# Design review: a nanobody against a Bacillaceae cytoplasmic protein

The starting design was a 117-residue nanobody that sat across helices, strands and loops of its target, a cytoplasmic protein from Bacillaceae. All structures and changes in binding described here came from computation, not experiment.

Target sequence: MRFPKDEDGQTLELLYKNGVDFNKKHQLDFFIVLENEKDAFELGRELEERNFMFTIEEDPETKEWVCCVTKEMYLDYDEIVSFQKELNKLSKPFNGYCDGWGTLVE

Starting design: EVQLVESGGGLVQPGGSLTLSCAASGFFFRFWIMAWYRQAPGKKRELVAFIRRGGFTKYMDSVKGRFTISRDNAKNSVYLQMNSLRAEDTAVYYCAARKQRETAPSWGQGTLVTVSS

Numbering runs sequentially along each chain and follows no antibody scheme. The binder's CDR1 loop lay against the helical stretch from target Glu7 to Asn18 and reached target Trp101. CDR2 and CDR3 covered target Phe31, Val33 and Val66 on the strands, along with the nearby acids Asp59, Glu64 and Asp99. Each candidate was compared with the reference, meaning the best design up to that point.

## 1. p.Arg101Ser

Binder Arg101, in CDR3, only grazed target Thr55, Glu57 and Cys68. The predicted change in binding with serine was a large decrease. No reliable pose emerged, and arginine's sparse contacts did not explain so large a loss.

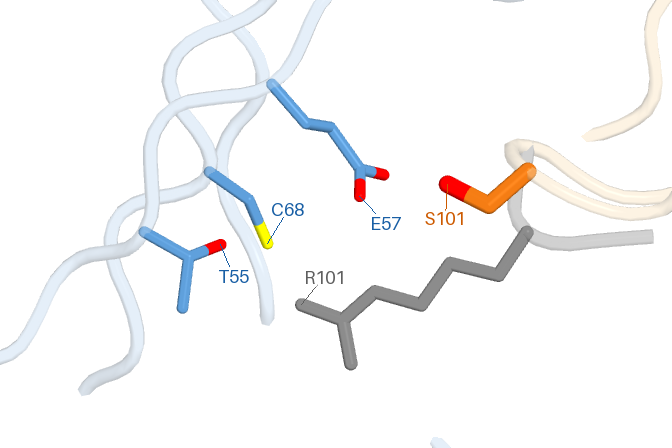
p.Arg101Ser overlaid on the reference pose, with the old side chain in gray, the new one in orange, and target Thr55, Glu57 and Cys68 in blue. Throughout, dashed lines are the polar contacts of just the one model drawn; the discussion ignores those that don't recur across predictions.

## 2. p.Phe31Met

In CDR1, binder Phe31 nestled against target Thr11, Leu15, Trp101, Gly102 and Thr103. In the methionine variant, predicted binding was weaker than in the reference. Its placement was uncertain, but a flexible chain probably filled this site less well than a flat ring.

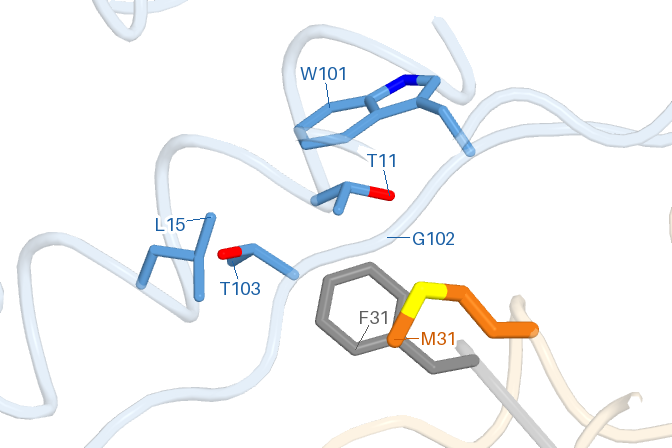
p.Phe31Met among target Thr11, Leu15 and Trp101.

## 3. p.Arg98Asn

Binder Arg98, in CDR3, formed a salt bridge with target Asp59 and leaned on Glu61. With asparagine in place, the binder was expected to hold the target far more loosely. The complex could not be modelled with confidence. Asparagine presumably lacked the reach and charge to engage this acidic patch.

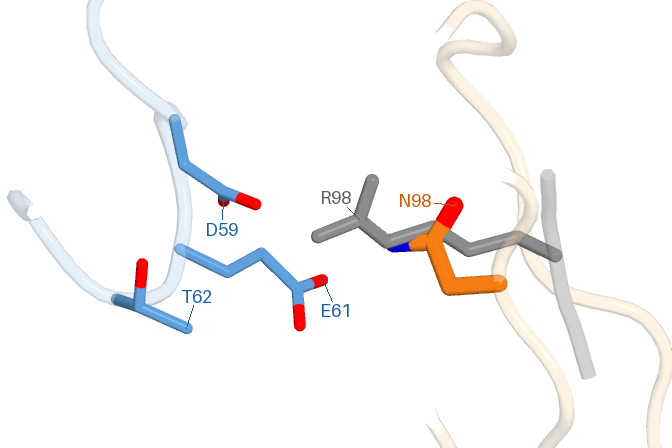
p.Arg98Asn beside target Asp59, Glu61 and Thr62.

## 4. p.Lys58His

Binder Lys58, in CDR2, rested against target Glu64. For binding, histidine was predicted to be strongly detrimental. The candidate had no dependable pose, though a shorter, mostly neutral side chain would plausibly suit the neighbouring acid less well.

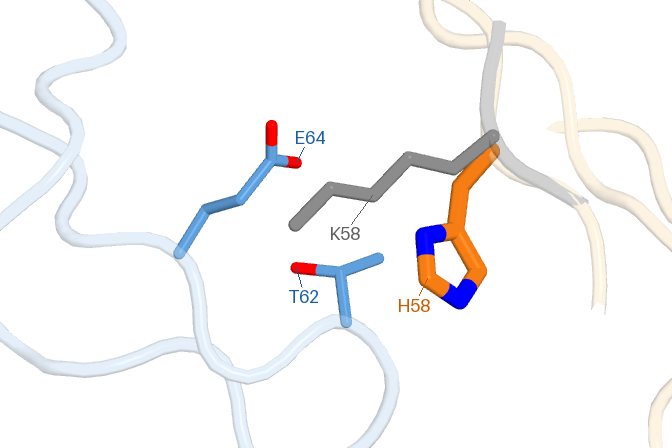
p.Lys58His overlaid on the reference pose, near target Thr62 and Glu64.

## 5. p.Arg30Ser

In CDR1, binder Arg30 made a salt bridge with target Glu7 and lay along Thr11. The computed effect of serine was a decrease in binding, so the starting design remained the reference. New contacts could not be assigned, but losing the charge pair on the helix was a likely cost.

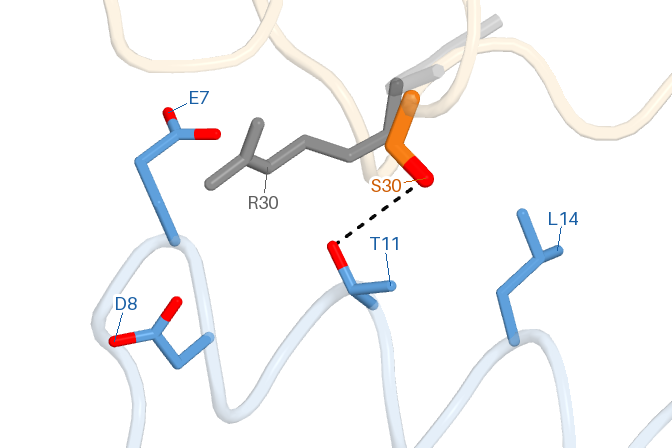
p.Arg30Ser with target Glu7, Asp8, Thr11 and Leu14.

## 6. p.Phe28Ile

Binder Phe28, also in CDR1, touched target Leu14, Leu15, Asn18 and Glu106. In the isoleucine variant, the modelled association was stronger, and this candidate became the reference. Ile28 touched only target Glu106, while binder Arg30 gained a hydrogen bond to the backbone of target Glu7. The smaller side chain may have let the loop settle better against the helix.

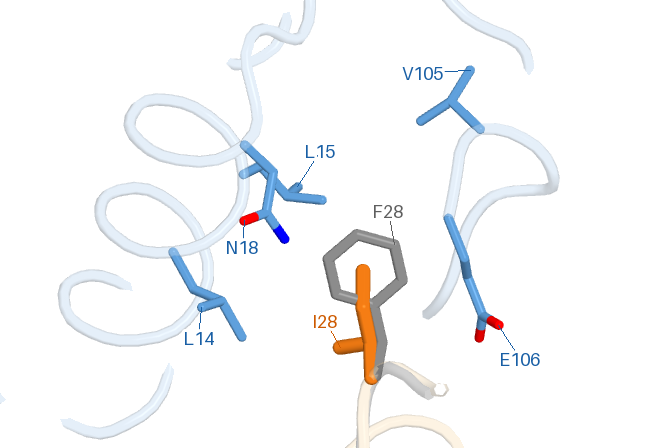
p.Phe28Ile near target Leu14, Leu15, Asn18 and Glu106.

## 7. p.Phe56Val

Binder Phe56, in CDR2, lay against target Tyr97. With valine there, the binder was predicted to bind about as before, and the substitution was not kept. Val56 still met Tyr97, suggesting that this contact did not require a ring.

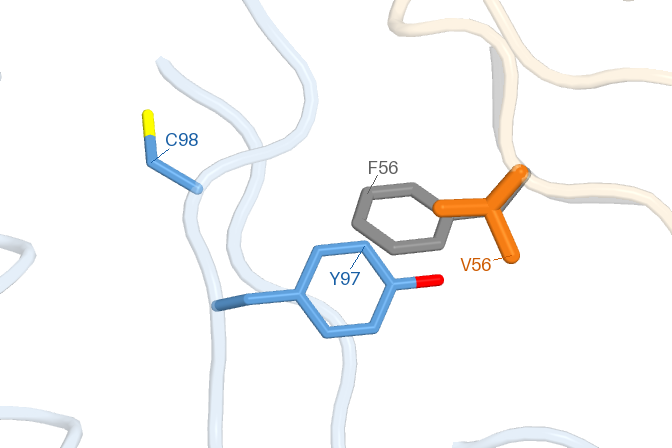
p.Phe56Val beside target Tyr97 and Cys98.

## 8. p.Arg30Leu

Binder Arg30 now hydrogen-bonded to target Thr11 and the Glu7 backbone, in addition to its salt bridge and packing. Leucine was computed to be highly detrimental to binding. No trustworthy pose was found. Taken with the serine result, this suggested that the position needed a long, positively charged hydrogen-bond donor.

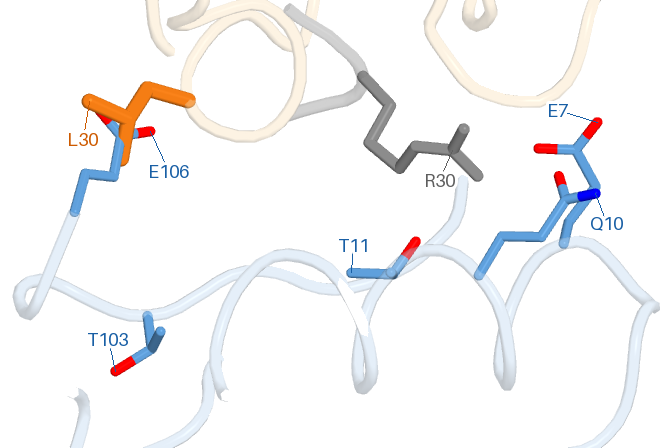
p.Arg30Leu overlaid on the reference pose, near target Glu7, Gln10 and Thr11.

## 9. p.Arg53Leu

In CDR2, binder Arg53 pressed against target Phe31 and Asp99, holding the latter through a salt bridge and hydrogen bonds. The predicted change with leucine was a large increase in binding, and the substitution was carried forward.

Leu53 kept both packing partners. Binder Gly54 gained a backbone-to-backbone hydrogen bond with target Asp99, binder Lys99 bonded to the backbone of target Thr103, and binder Arg101 reached target Asp29. Binder Arg52 lost its links to target Asp59 and Thr62. An uncharged side chain probably suited the target's aromatic ring better, and the accompanying adjustments apparently outweighed the lost salt bridges.

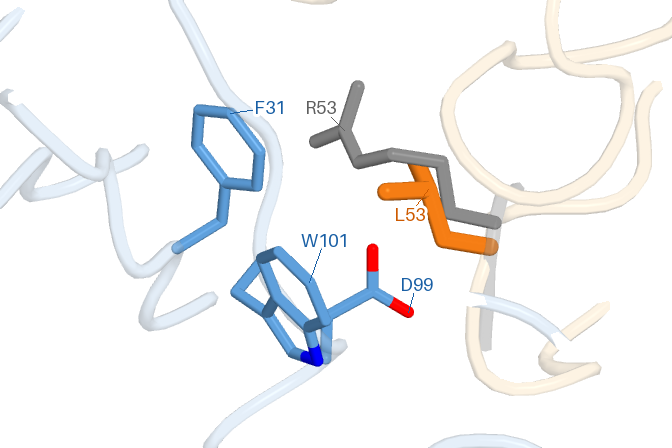
p.Arg53Leu with target Phe31, Asp99 and Trp101.

## 10. p.Phe31Arg

Binder Phe31 still sat among target Thr11, Leu15, Trp101 and Gly102. In the arginine variant, predicted binding was far weaker than in the reference. The binder could not be placed reliably, perhaps because burying a charge in this largely nonpolar site was too costly.

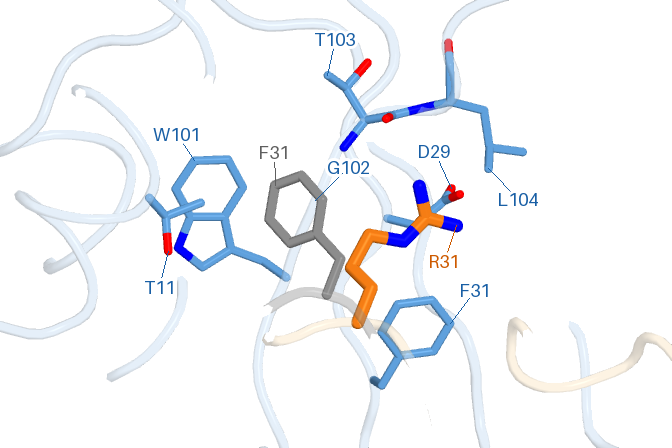
p.Phe31Arg near target Thr11, Asp29, Phe31 and Trp101.

## 11. p.Phe27Lys

Binder Phe27, in CDR1, had no lasting contact with the target. Once lysine replaced it, the binder was expected to bind much more loosely. The pose was unresolved, and interface contacts offered no explanation. The ring may have supported the shape of CDR1 from within.

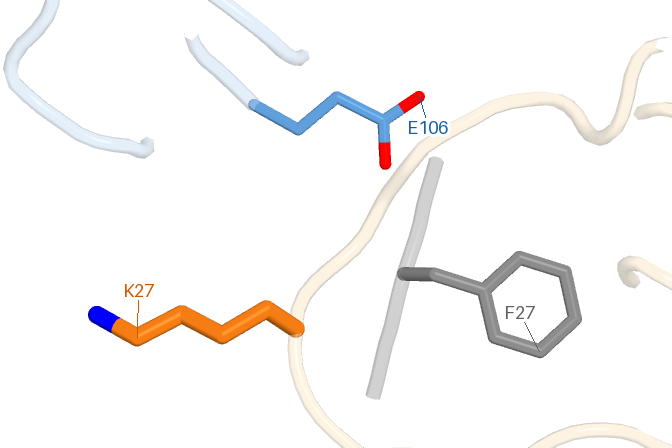
p.Phe27Lys overlaid on the reference pose, with target Glu106.

## 12. p.Leu53His

Binder Leu53 lay against target Phe31 and Asp99. For predicted binding, histidine was roughly neutral, so leucine stayed. His53 kept both partners and added hydrogen bonds to Asp99. Other contacts shifted both ways: binder Gly54 gained a hydrogen bond to target Tyr97, for example, while binder Gln100 lost its bond to target Asp59. A mostly neutral ring apparently covered target Phe31 about as well as leucine did.

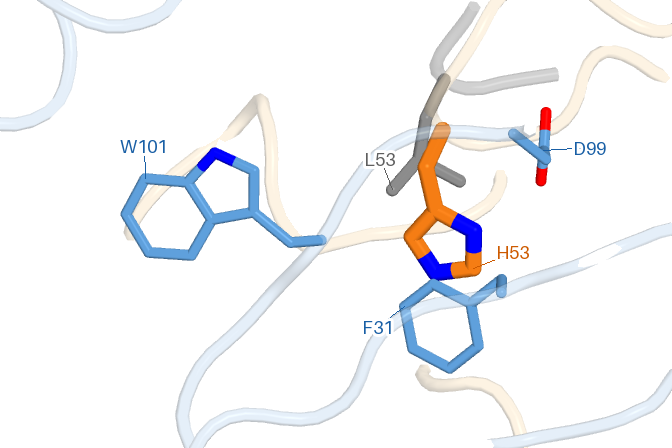
p.Leu53His beside target Phe31, Asp99 and Trp101.

## 13. p.Phe56Val

Binder Phe56 still rested on target Tyr97 when this substitution recurred, now alongside binder Leu53. The computed change in binding was an increase, and Val56 entered the reference. Valine touched the same tyrosine, so contacts did not explain the gain. Only position 53 distinguished this candidate from candidate 7, which suggested that the two CDR2 positions influenced each other.

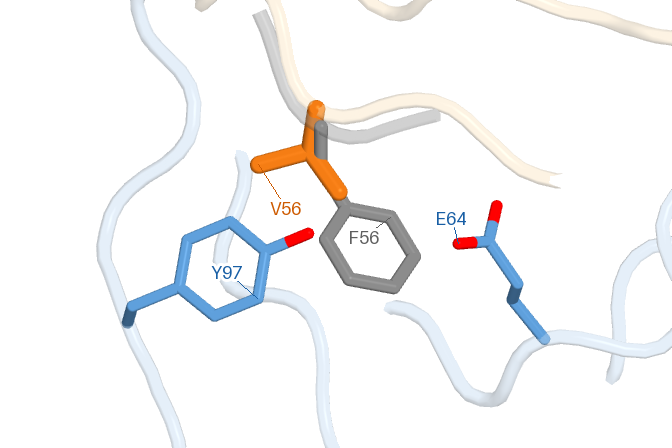
p.Phe56Val with target Glu64 and Tyr97.

## 14. p.Lys99Arg

Binder Lys99, in CDR3, hydrogen-bonded to the backbone of target Thr103 and formed a salt bridge with Glu106. In the arginine variant, modelled binding was about as strong as in the reference, which retained lysine. Arg99 preserved the salt bridge without the hydrogen bond, so charge was probably the more important feature.

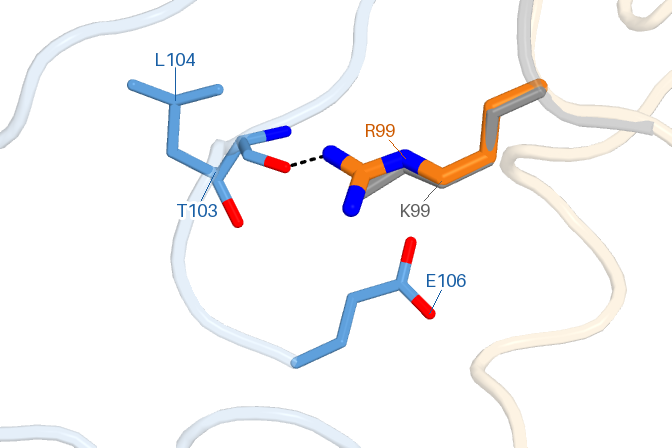
p.Lys99Arg near target Thr103, Leu104 and Glu106.

## 15. p.Arg52Glu

In CDR2, binder Arg52 lay over target Val33 and formed salt bridges with Glu64 and Asp99. With glutamate in its place, the binder was predicted to bind far more loosely. No convincing pose remained. Reversing the charge likely turned attraction to those acids into repulsion.

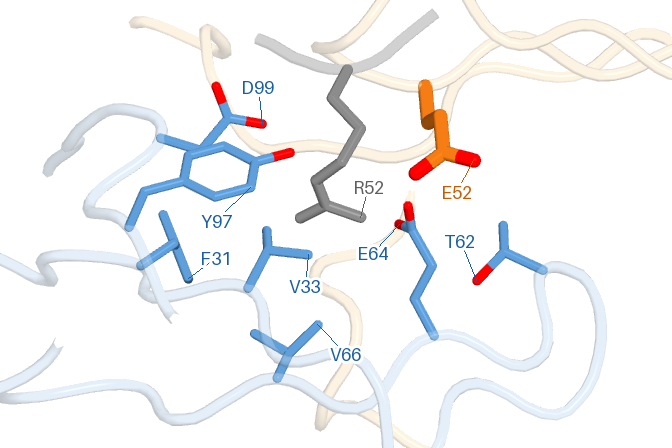
p.Arg52Glu among target Val33, Glu64 and Asp99.

## 16. p.Trp32Tyr

Binder Trp32, in CDR1, made no consistent contact with the target. Tyrosine was predicted to benefit binding and was carried forward. Tyr32 only brushed target Glu106, too little to account for the result. The smaller ring may have helped indirectly, through loop packing.

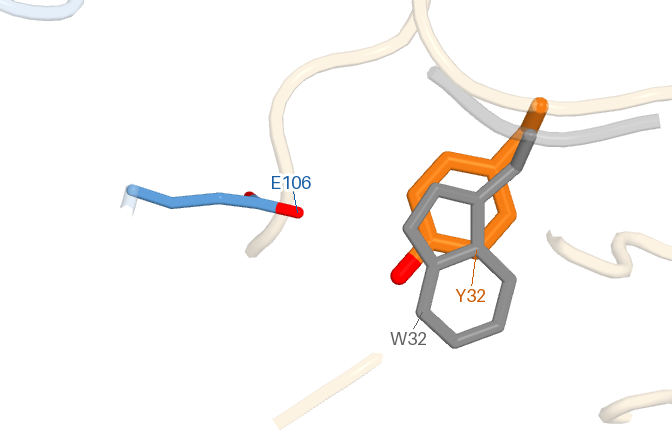
p.Trp32Tyr beside target Glu106.

## 17. p.Leu53Asn

In the updated reference, binder Leu53 touched only target Phe31. The predicted effect of asparagine was a large decrease in binding. Asn53 lay against target Asp99 instead, and binder Gly54 lost its backbone-to-backbone bond to that residue. Among other shifts, binder Gln100 left target Asp59 and Val66 for Asp99. Unlike leucine and histidine, asparagine seemed too small and polar to cover the target's ring.

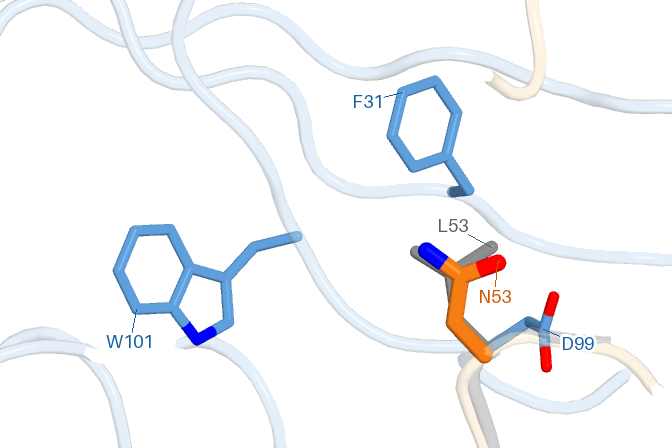
p.Leu53Asn with target Phe31, Asp99 and Trp101.

## 18. p.Arg101Leu

By now, binder Arg101 had a salt bridge with target Asp29, a hydrogen bond to Thr70 and contact with Cys68. In the leucine variant, computed binding was far weaker than in the reference. Leu101 lay against target Glu57 and Val66, while binder Ile28 lost its backbone hydrogen bond to target Glu106. Arginine's reach and charge probably mattered, which would also fit the serine result, although these polar contacts were not evident then.

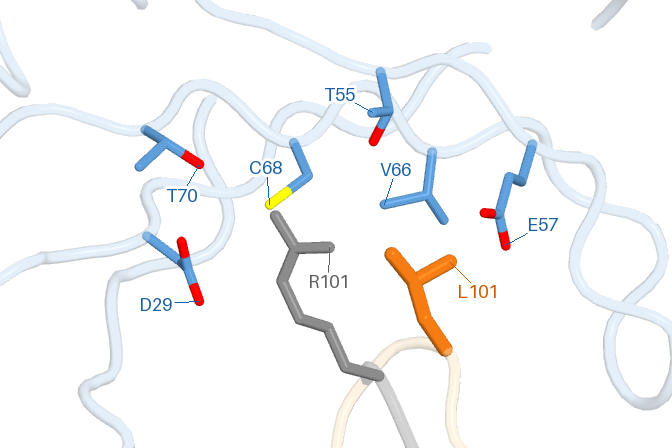
p.Arg101Leu among target Asp29, Glu57, Val66, Cys68 and Thr70.

## 19. p.Phe31Ile

Binder Phe31 was seated against target Thr11, Leu15, Trp101, Gly102, Thr103 and Glu106. With isoleucine, the binder was expected to bind much more loosely, and the reference stood. Ile31 lost Leu15 and merely skimmed the rest, although binder Arg30 gained contacts with target Gln10 and Thr11. Together with methionine and arginine, this pointed to a site shaped for a broad aromatic ring.

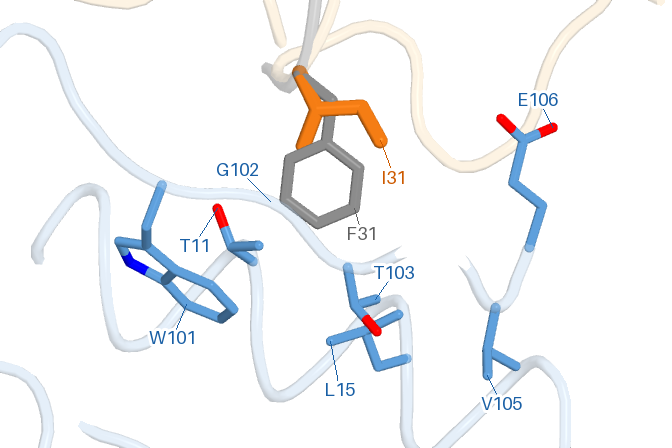
p.Phe31Ile among target Thr11, Leu15, Trp101 and Glu106.

## The best design and what the target favored

The best design was p.Phe28Ile/p.Trp32Tyr/p.Arg53Leu/p.Phe56Val. It was predicted to bind far better than the starting design, with a confidently modelled interface.

Final sequence: EVQLVESGGGLVQPGGSLTLSCAASGFIFRFYIMAWYRQAPGKKRELVAFIRLGGVTKYMDSVKGRFTISRDNAKNSVYLQMNSLRAEDTAVYYCAARKQRETAPSWGQGTLVTVSS

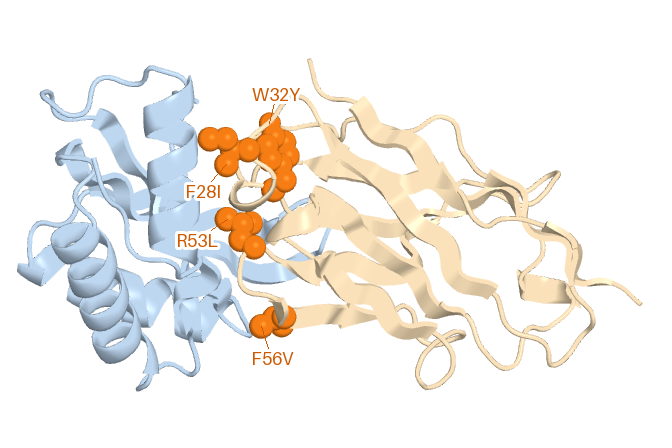
The whole final complex, with the target in pale blue, the binder in pale orange and the side chains that differ from the start as orange spheres.

The predictions favored a binder that covered the target's nonpolar patches and met its acids with long, positive side chains. Binder Phe31 filled the site by target Leu15 and Trp101, while leucine or histidine at binder position 53 covered target Phe31. Binder Arg30, Arg52, Lys58, Arg98 and Arg101 engaged target Glu7, Asp99, Glu64, Asp59 and Asp29, respectively, with Arg52 also reaching Glu64. Either lysine or arginine served at binder position 99, opposite target Glu106. Somewhat smaller side chains were preferred elsewhere in the binder: isoleucine at 28, tyrosine at 32 and, once Leu53 was present, valine at 56.

The predictions argued against removing or reversing the binder's acid-facing charges, giving up its ring at position 31, or putting lysine in place of Phe27 despite that residue's lack of steady target contact. At binder position 53 they disfavored both asparagine and arginine: even with an acid in reach, a sizeable, uncharged partner for the target's ring appeared to be worth more than a salt bridge.